The target is NADPH-dependent 7-cyano-7-deazaguanine reductase from bacteria, an enzyme of the pathway that makes the modified nucleoside queuosine. The chain used here may be one domain of it.

Target sequence: MSDTASFRDTLEVFENPAPTRNFTIEHHCPEFTSVCPKTGQPDYGTIVFTYVPDRVCVELKSLKMYLQKFRNEGIFYEQVTNRILDDFVAVVQPRKVTVESKWTPRGGLNSNIIVTYPDEA

The binder is a minibinder of 69 residues.

Starting design: GEDEDEEFERLLDRFVDQFLENRDNTYIYFDDPNNPPPGNHDEDGTYRLDLEDMSREEIRRYLRRLLRA

Structure prediction before any mutation:
């Protein structure tokens, strides 16, 4: 029984010291892993968060712990990237955020998935 | 007022401490040309604060200057 919907409860936030300014924070999280649903093999990648905080900023230890919860999840690249975006938006409520997942090549293919909130089109 | 300044300083310390723990993988960008941060500029005029090799006091001083309204 999966309760992956509760993964977002791991995310913590702290008050933005300058909520009247627009500034962009970029976090690179290079040790991401999940499981390929088709092969059962681990997938490795980097998750990059680029966001403009509103009232709060994400707490980084909690973000690292949140990402680690996916290490045994059978989930496709596109699914996990969108899930991470949705969870981040729900908890952090940024003015905008882009989540990019960059995956270690397999068979000569590179996969980069980019999802953005709010949607541009 | 002074109470708002004290709250800002406390929040700033929390903010700085977080980025110290991840300085190799965290970047902060500003697009205010009237208050540019130190460091190199991107081609589109965006200012990037690179936290690598900065002391805590240097980071705090620059972030205080940049984040203050």
């Amino acid at each position: 029984m999966s309760d992956t919907a509760s993964f977002r409860d791991t995310l913590e936030v702290f008050e933005n010291p300058a909520p009247t300014r627009n500034f962009t924070i970029e976090h690179h999280c290079p040790e991401f892993t999940s499981v390929c649903p088709k092969t059962g093999q681990p997938d490795y990648g980097t998750i990059v968060f680029t966001y403009v905080p509103d009232r709060v900023c994400v707490e980084l230890k909690s973000l690292k712990m949140y990402l680690q919860k996916f290490r045994n999840e059978g989930i496709f690249y596109e699914q996990v990237t969108n899930r991470i975006l949705d969870d981040f938006v729900a908890v952090v409520q940024p003015r905008k955020v882009t989540v990019e997942s960059k995956w270690t090549p397999r068979g000569g293919l590179n996969s980069n998935i980019i999802v953005t909130y709010p949607d541009e089109a | 007022g002074e109470d708002e300044d004290e709250e800002f300083e406390r929040l700033l310390d929390r903010f700085v401490d977080q980025f110290l723990e991840n300085r190799d993988n965290t970047y902060i960008y500003f697009d205010d040309p009237n208050n540019p941060p130190p460091g190199n500029h991107d081609e589109d005029g965006t200012y990037r604060l690179d936290l690598e090799d900065m002391s805590r006091e240097e980071i705090r001083r620059y972030l205080r200057r940049l984040l203050r309204a």

The site on the target combined three kinds of surface. Phe14, Glu15, Pro17, Phe23 and Ile25 offered a mostly greasy patch with one acidic residue in it. Leu60, Lys61 and Lys64 lay on a helix, with Glu59 just before it. The strand from Thr24 to His28 had an exposed edge. The binder laid its first helix (helix 1) across the first two surfaces, paired its first strand with the target's edge strand through backbone hydrogen bonds, and touched target Ala18, Arg21 and Phe23 with the end of its second helix (helix 2).

Mutations were tried in turn, each on the best design so far, called the working design. Both the structures and the effects described come from a prediction model, not from experiments, and real binding may differ.

## p.Gln18Val/p.Asn22Phe

The first design carried p.Gln18Val/p.Asn22Phe, both in helix 1, and its predicted binding was stronger than the starting design's. It became the working design. Gln18 had touched target Phe14, Glu59 and Leu60, and its side chain had hydrogen-bonded to the backbone of target Val58 and Leu60. Val18 gave up those hydrogen bonds but kept Phe14 and Leu60. Asn22 had met only target Leu60, whereas Phe22 also covered target Lys61. Greasier side chains probably suit Leu60 better, though the pair was not separated.

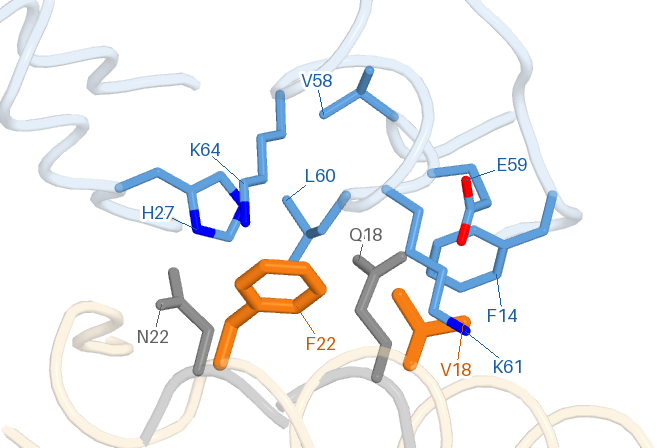
Close-up of p.Gln18Val/p.Asn22Phe, with the old side chains in gray, the new ones in orange and target residues, including Phe14, Leu60 and Lys61, in blue. Here and below, any dashes link polar atoms that lie close in one sampled model; the discussion ignores those that don't recur across predictions.

## p.Leu66Ile/p.Leu67Ala

This design changed two neighbors near the end of helix 2, p.Leu66Ile/p.Leu67Ala, and was less likely to bind, by the model. The working design stayed as it was. Leu67 had rested against target Ala18 and Phe23; the smaller Ala67 reached only Ala18. At position 66, the backbone hydrogen bond to target Arg21 gave way to slight contact. The loss of greasy surface at 67 may have contributed, but either mutation could be responsible.

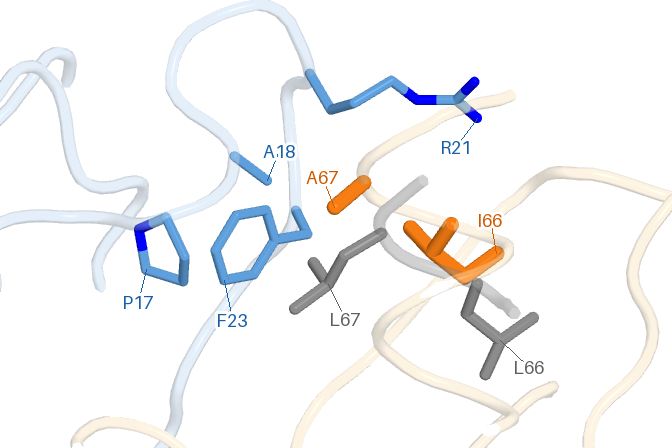
Close-up of p.Leu66Ile/p.Leu67Ala near target Pro17, Ala18, Arg21 and Phe23.

## p.Phe22Lys/p.Leu66Trp

The next design paired p.Phe22Lys in helix 1 with p.Leu66Trp in helix 2, and predicted affinity decreased sharply. Neither mutation was kept. Phe22 had covered target Leu60 and Lys61. Lys22 held on to Leu60 but came close to target Lys64, and two positive charges repel, which probably hurt. Trp66 preserved the backbone hydrogen bond to target Arg21, so its contacts show no clear fault, but its share of the loss is unknown.

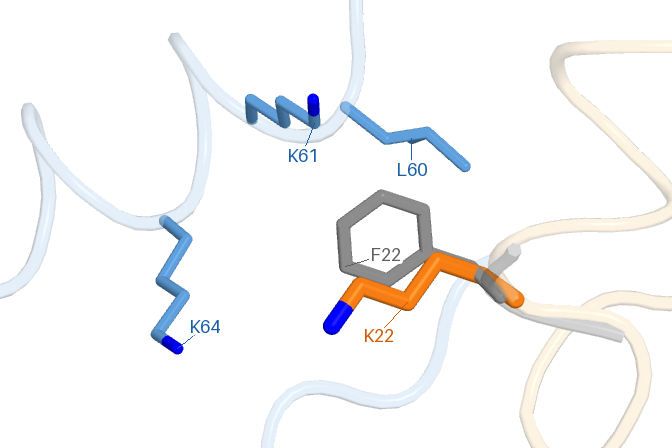
Close-up of p.Phe22Lys beside target Leu60, Lys61 and Lys64.

## p.Phe30Ala

Here a single mutation, p.Phe30Ala, was made in the binder's first strand, and it was expected to hurt. The working design kept Phe30. Both side chains touched target Phe23, so the list of contacts did not change. The likely difference is size: alanine offers far less greasy surface to an aromatic neighbor than phenylalanine does.

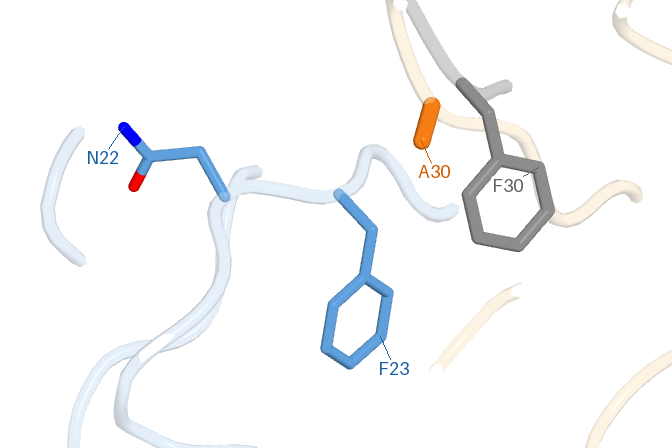
Close-up of p.Phe30Ala, with target Asn22 and Phe23 drawn.

## p.Phe22Leu

Position 22 was then tested alone with p.Phe22Leu, and predicted binding was much weaker. Phe22 remained in the working design. Leu22 still met target Leu60 but no longer target Lys61. Elsewhere, the binder's Phe19 lost its contact with target Leu60, and the binder's Asp32 lost its salt bridge with target Arg21. Since leucine is also greasy, the smaller size and missing aromatic ring are the likelier problem.

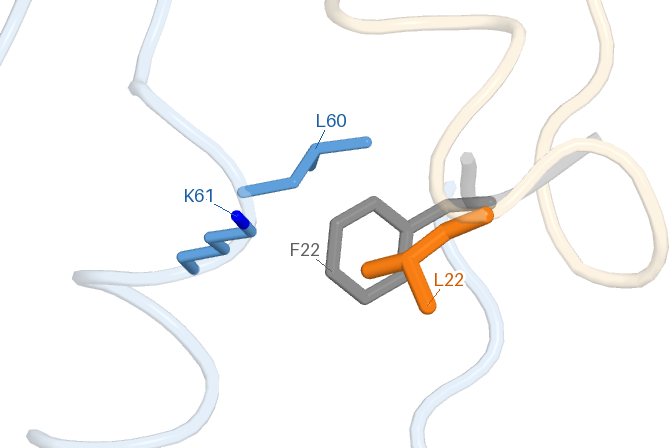
Close-up of p.Phe22Leu against target Leu60 and Lys61.

## p.Glu7Leu/p.Phe15Trp

Two helix 1 positions changed in p.Glu7Leu/p.Phe15Trp, and this design was far less likely to bind, by the model. It was set aside. In the working design, Glu7 sat near target Glu15, an unfavorable pairing of like charges, and Phe15 touched target Phe14, Pro17, Phe23, Ile25 and Cys57. The mutant complex was not placed with confidence, so there are no dependable new contacts to compare, and the cause stays open.

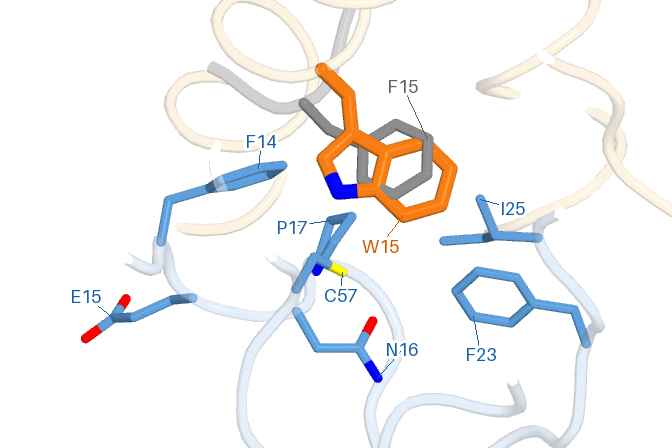
Close-up of p.Phe15Trp among target residues including Phe14, Pro17, Phe23, Ile25 and Cys57.

## p.Leu11Asn/p.Val18Phe

Again in helix 1, p.Leu11Asn/p.Val18Phe was expected to hurt badly, and the working design was unchanged. Asn11 kept target Pro17 but lost Glu15. Phe18 kept target Phe14 and gained Glu59, yet lost Leu60. The neighboring Phe19 also lost target His27 and Leu60. Phenylalanine may simply be too bulky where valine had fitted, but the partner mutation prevents a firm conclusion.

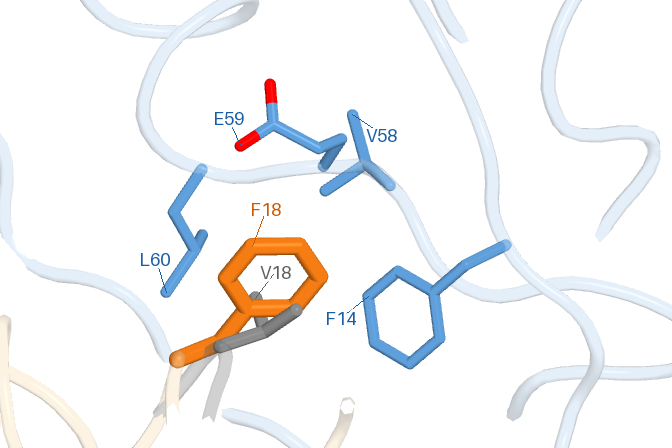
Close-up of p.Val18Phe near target Phe14, Val58, Glu59 and Leu60.

## p.Phe8Leu

A lone mutation near the start of helix 1, p.Phe8Leu, came with a large drop in predicted affinity. Phe8 was retained. It had lain against target Pro17. With Leu8 the model gave no trustworthy placement, so the contacts cannot say what failed. Loss of the aromatic ring beside proline is one possibility.

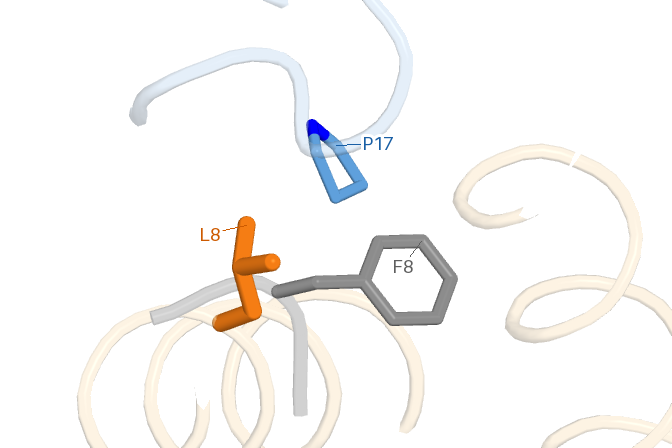
Close-up of p.Phe8Leu at target Pro17.

## p.Phe15Met

Position 15 was next changed by itself, p.Phe15Met, and the model expected this to help. Met15 joined the working design. It kept target Phe14, Pro17 and Phe23 but lost Ile25 and Cys57. The binder's Val18 gained target Glu59, while its Asp32 lost the salt bridge with target Arg21. On balance this is no richer a set of contacts, so they do not explain the improvement.

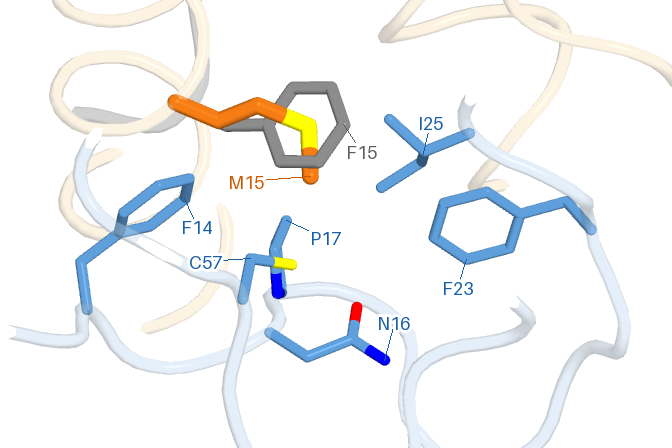
Close-up of p.Phe15Met with target residues including Phe14, Pro17, Phe23, Ile25 and Cys57.

## p.Leu11Met/p.Leu12Met

Two adjacent leucines in helix 1 became methionines in p.Leu11Met/p.Leu12Met, and predicted binding was far weaker. Both leucines stayed. Leu11 had touched target Glu15 and Pro17, while Leu12 had only grazed Pro17. The model lost its confident placement of the binder, and the old contacts alone do not show why such similar side chains would matter so much.

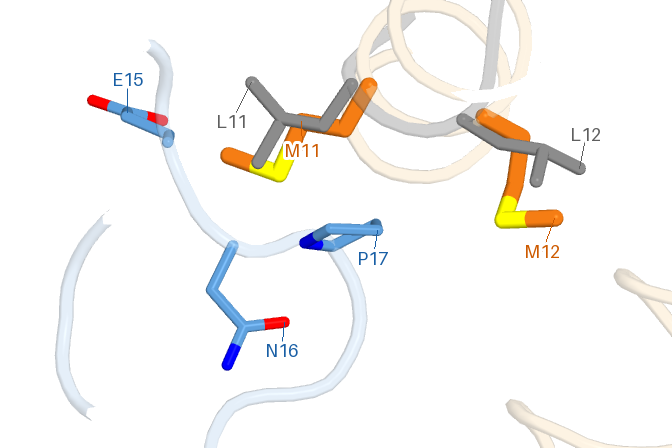
Close-up of p.Leu11Met/p.Leu12Met beside target Glu15, Asn16 and Pro17.

## p.Leu11Phe/p.Tyr27Ile

This design joined p.Leu11Phe in helix 1 to p.Tyr27Ile in the first strand, and it was much less likely to bind, by the model. The working design did not change. Tyr27 had shared backbone hydrogen bonds with target Glu26 and laid its side chain on Glu26 and His28. The mutant's placement was too uncertain to show which of these contacts survived, or which mutation did the damage.

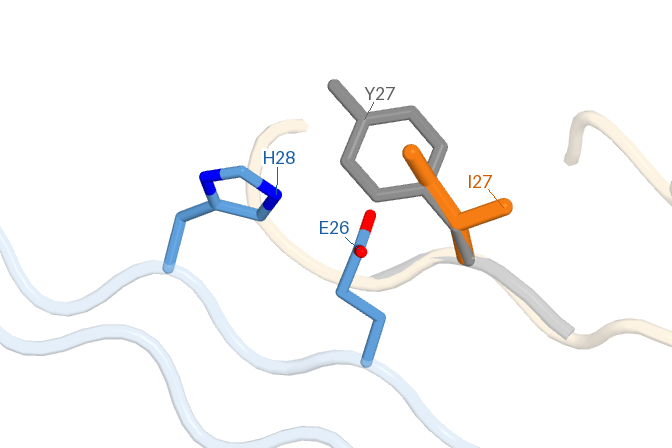
Close-up of p.Tyr27Ile with target Glu26 and His28.

## p.Leu11Arg/p.Tyr27Thr

The same two positions were changed again, now as p.Leu11Arg/p.Tyr27Thr, and predicted affinity increased. Both mutations entered the working design. Arg11 still lay against target Glu15 and Pro17 and added a salt bridge with Glu15; the binder's Arg10 gained one too. Thr27 kept the backbone hydrogen bonding with target Glu26 but lost the side-chain contacts with Glu26 and His28. Opposite charge facing Glu15 is the likeliest benefit, though the pair was not separated.

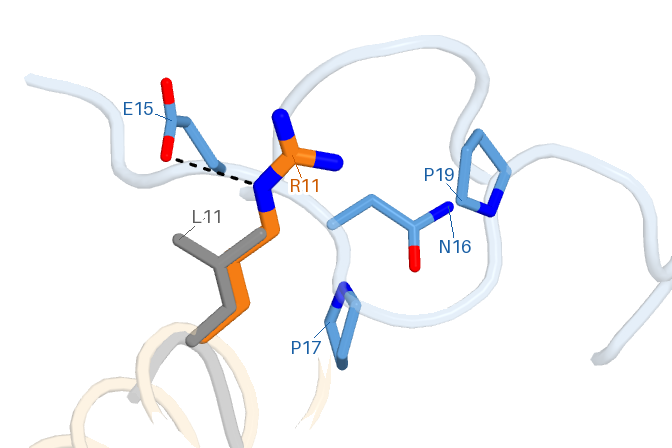
Close-up of p.Leu11Arg near target Glu15, Asn16, Pro17 and Pro19.

## p.Arg11Asn/p.Glu21Trp

Both mutations in p.Arg11Asn/p.Glu21Trp fell in helix 1, and the design was expected to bind far more weakly. Arg11 and Glu21 were kept. Each had formed a salt bridge, Arg11 with target Glu15 and Glu21 with target Lys61. Neither replacement carries a charge, so neither could form such a bridge, which may have cost binding. The new placement was not reliable enough to check this.

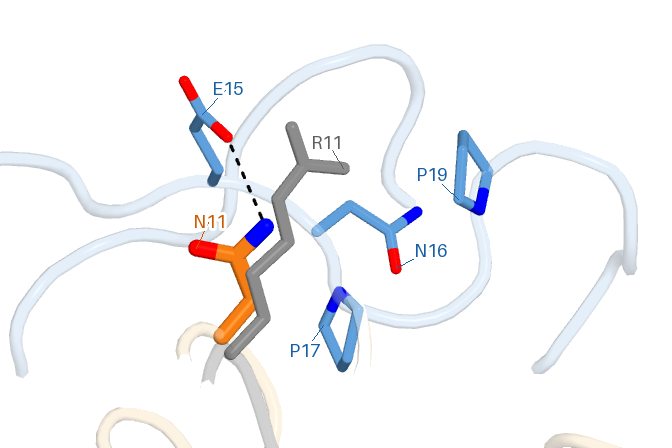
Close-up of p.Arg11Asn by target Glu15, Asn16, Pro17 and Pro19.

## p.Asp3Ala/p.Ala69Gln

The two ends of the binder were altered in p.Asp3Ala/p.Ala69Gln, and predicted binding was about the same. The working design was left alone. Residue 3 had no lasting contact with the target before or after. Ala69 had only brushed target Arg21, while Gln69 made a hydrogen bond to target Thr20. One added polar contact at the margin seems to count for little.

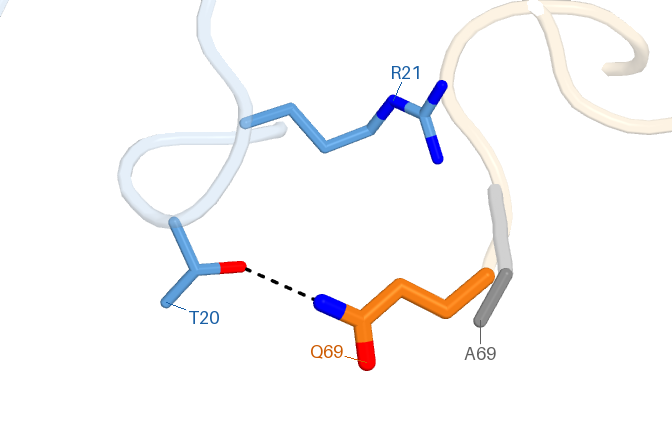
Close-up of p.Ala69Gln near target Thr20 and Arg21.

## p.Met15Ile/p.Phe30Pro

The design with p.Met15Ile in helix 1 and p.Phe30Pro in the first strand suffered a large fall in predicted affinity. Neither mutation was adopted. Met15 had touched target Phe14, Pro17 and Phe23, and Phe30 had also met Phe23. No confident complex came out, so the two effects cannot be told apart. Proline's rigid backbone may have disturbed the strand.

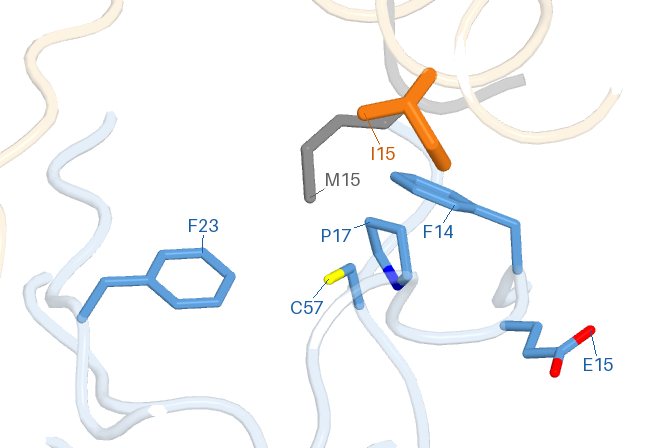
Close-up of p.Met15Ile with target residues including Phe14, Pro17, Phe23 and Cys57.

## p.Met15Leu/p.Ala69Trp

Position 15 changed once more in p.Met15Leu/p.Ala69Trp, alongside the binder's last residue, and the model rated binding much less likely. Met15 and Ala69 stayed. Leucine resembles methionine in greasiness, and Ala69 had barely met target Arg21, so the old contacts do not account for so large a loss. The model's placement of the mutant was again uncertain.

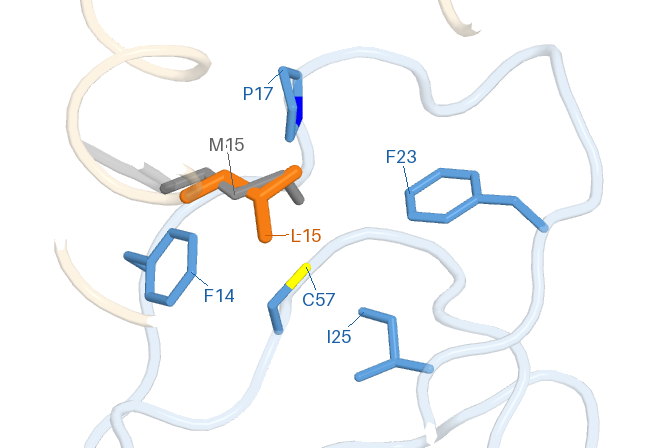
Close-up of p.Met15Leu among target residues including Phe14, Pro17, Phe23 and Ile25.

## p.Phe19Leu

A single helix 1 mutation, p.Phe19Leu, left predicted affinity essentially unchanged, and the working design kept Phe19. Phe19 had touched target Phe14, Ile25, His27 and Leu60; Leu19 made only light contact with His27 and Leu60. Meanwhile, the binder's Phe30 gained target Arg21, Asp31 gained a hydrogen bond to target Thr24, and Asp32 gained contact with target Asn22. These gains may have offset the loss.

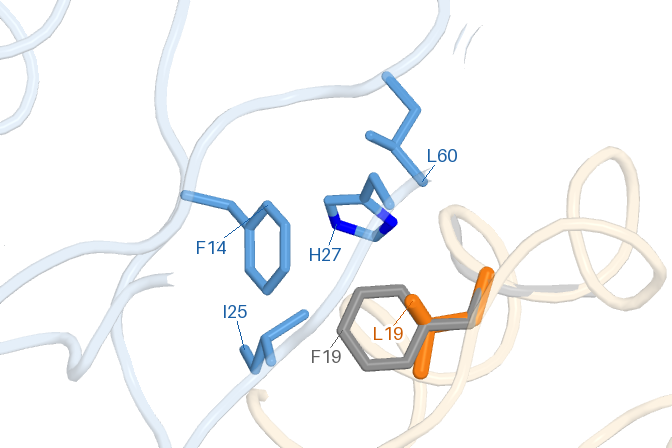
Close-up of p.Phe19Leu with target Phe14, Ile25, His27 and Leu60.

## p.Arg11Thr/p.Thr27Tyr

Positions 11 and 27 changed together again in p.Arg11Thr/p.Thr27Tyr, and predicted binding was weaker. Arg11 and Thr27 remained. Thr11 still touched target Glu15 and Pro17, but without the salt bridge to Glu15. Tyr27 regained side-chain contact with target Glu26 and His28, which evidently did not make up the difference. The lost charge pairing is the likelier cause.

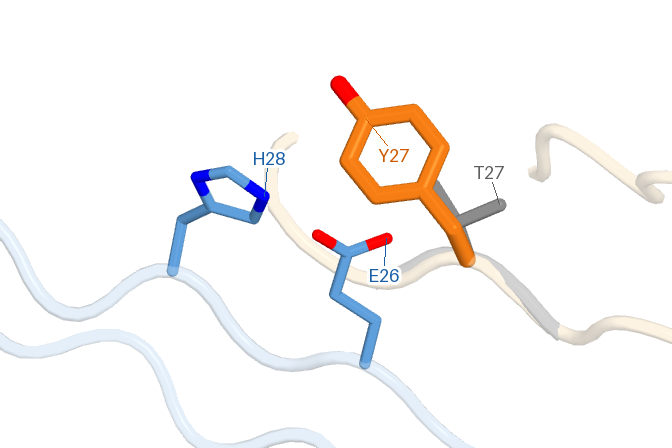
Close-up of p.Thr27Tyr beside target Glu26 and His28.

## p.Asn25Arg/p.Ile28Leu

In p.Asn25Arg/p.Ile28Leu, one mutation lay in the loop before the first strand and the other within that strand; the model saw no real difference in binding. The working design stood. Arg25 kept the backbone hydrogen bonding and contact with target His28 and added Pro30. Leu28 met target Phe23 and Ile25, where Ile28 had only skimmed Phe23 and Thr24. These extra contacts brought no predicted gain.

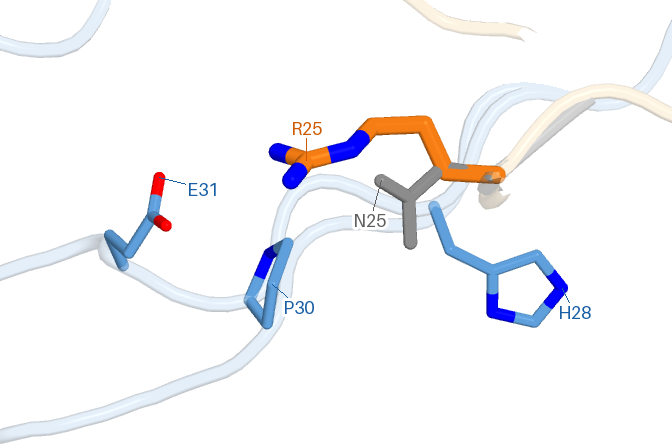
Close-up of p.Asn25Arg by target His28, Pro30 and Glu31.

## The best design and its lessons

The best design overall was the working design left after these trials. It differs from the start by p.Leu11Arg/p.Phe15Met/p.Gln18Val/p.Asn22Phe/p.Tyr27Thr, and its predicted binding is far stronger.

Best design: GEDEDEEFERRLDRMVDVFLEFRDNTTIYFDDPNNPPPGNHDEDGTYRLDLEDMSREEIRRYLRRLLRA

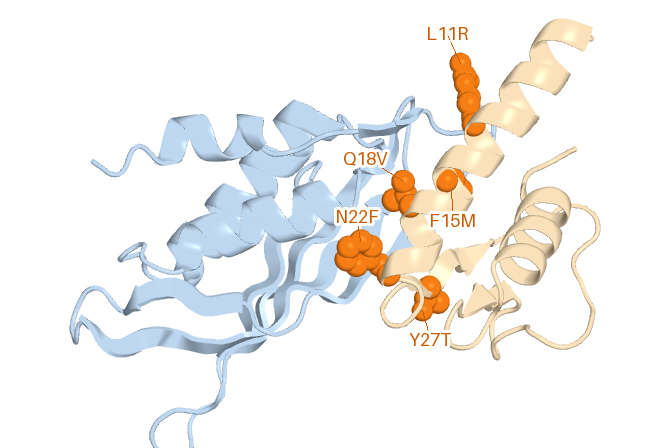
The whole complex, with the target in pale blue, the binder in pale orange and the side chains that differ from the start as orange spheres.

What the predictions favor is a first helix that is greasy where the target is greasy and charged where it is charged. Against target Leu60 and Lys61, position 22 favors a large aromatic side chain: leucine alone was much worse, and lysine failed in a pair. Beside it, valine at 18 did well and phenylalanine poorly, though both were tested only in pairs. Phe8, against target Pro17, is best kept.

Position 15 favors methionine. It beat phenylalanine in a direct test, while tryptophan, isoleucine and leucine all failed in pairs. At 11, arginine facing target Glu15 looks best, since every uncharged replacement tried came in a losing pair. Glu21 opposite target Lys61 follows the same logic, with the same doubt.

Along the first strand, the predictions favor keeping the backbone pairing with the target's edge and a large greasy Phe30 against target Phe23. Threonine seems sufficient at 27 when arginine is at 11. Leu67 also appears worth keeping, though it was changed only together with Leu66. Position 19 accepts phenylalanine or leucine, and the changes tried at 3, 25 and 28, like glutamine at 69, made little difference.

The main things to avoid are positive charge near target Lys64, shrinking the side chains at 22 and 30, and judging a mutation by its number of contacts alone.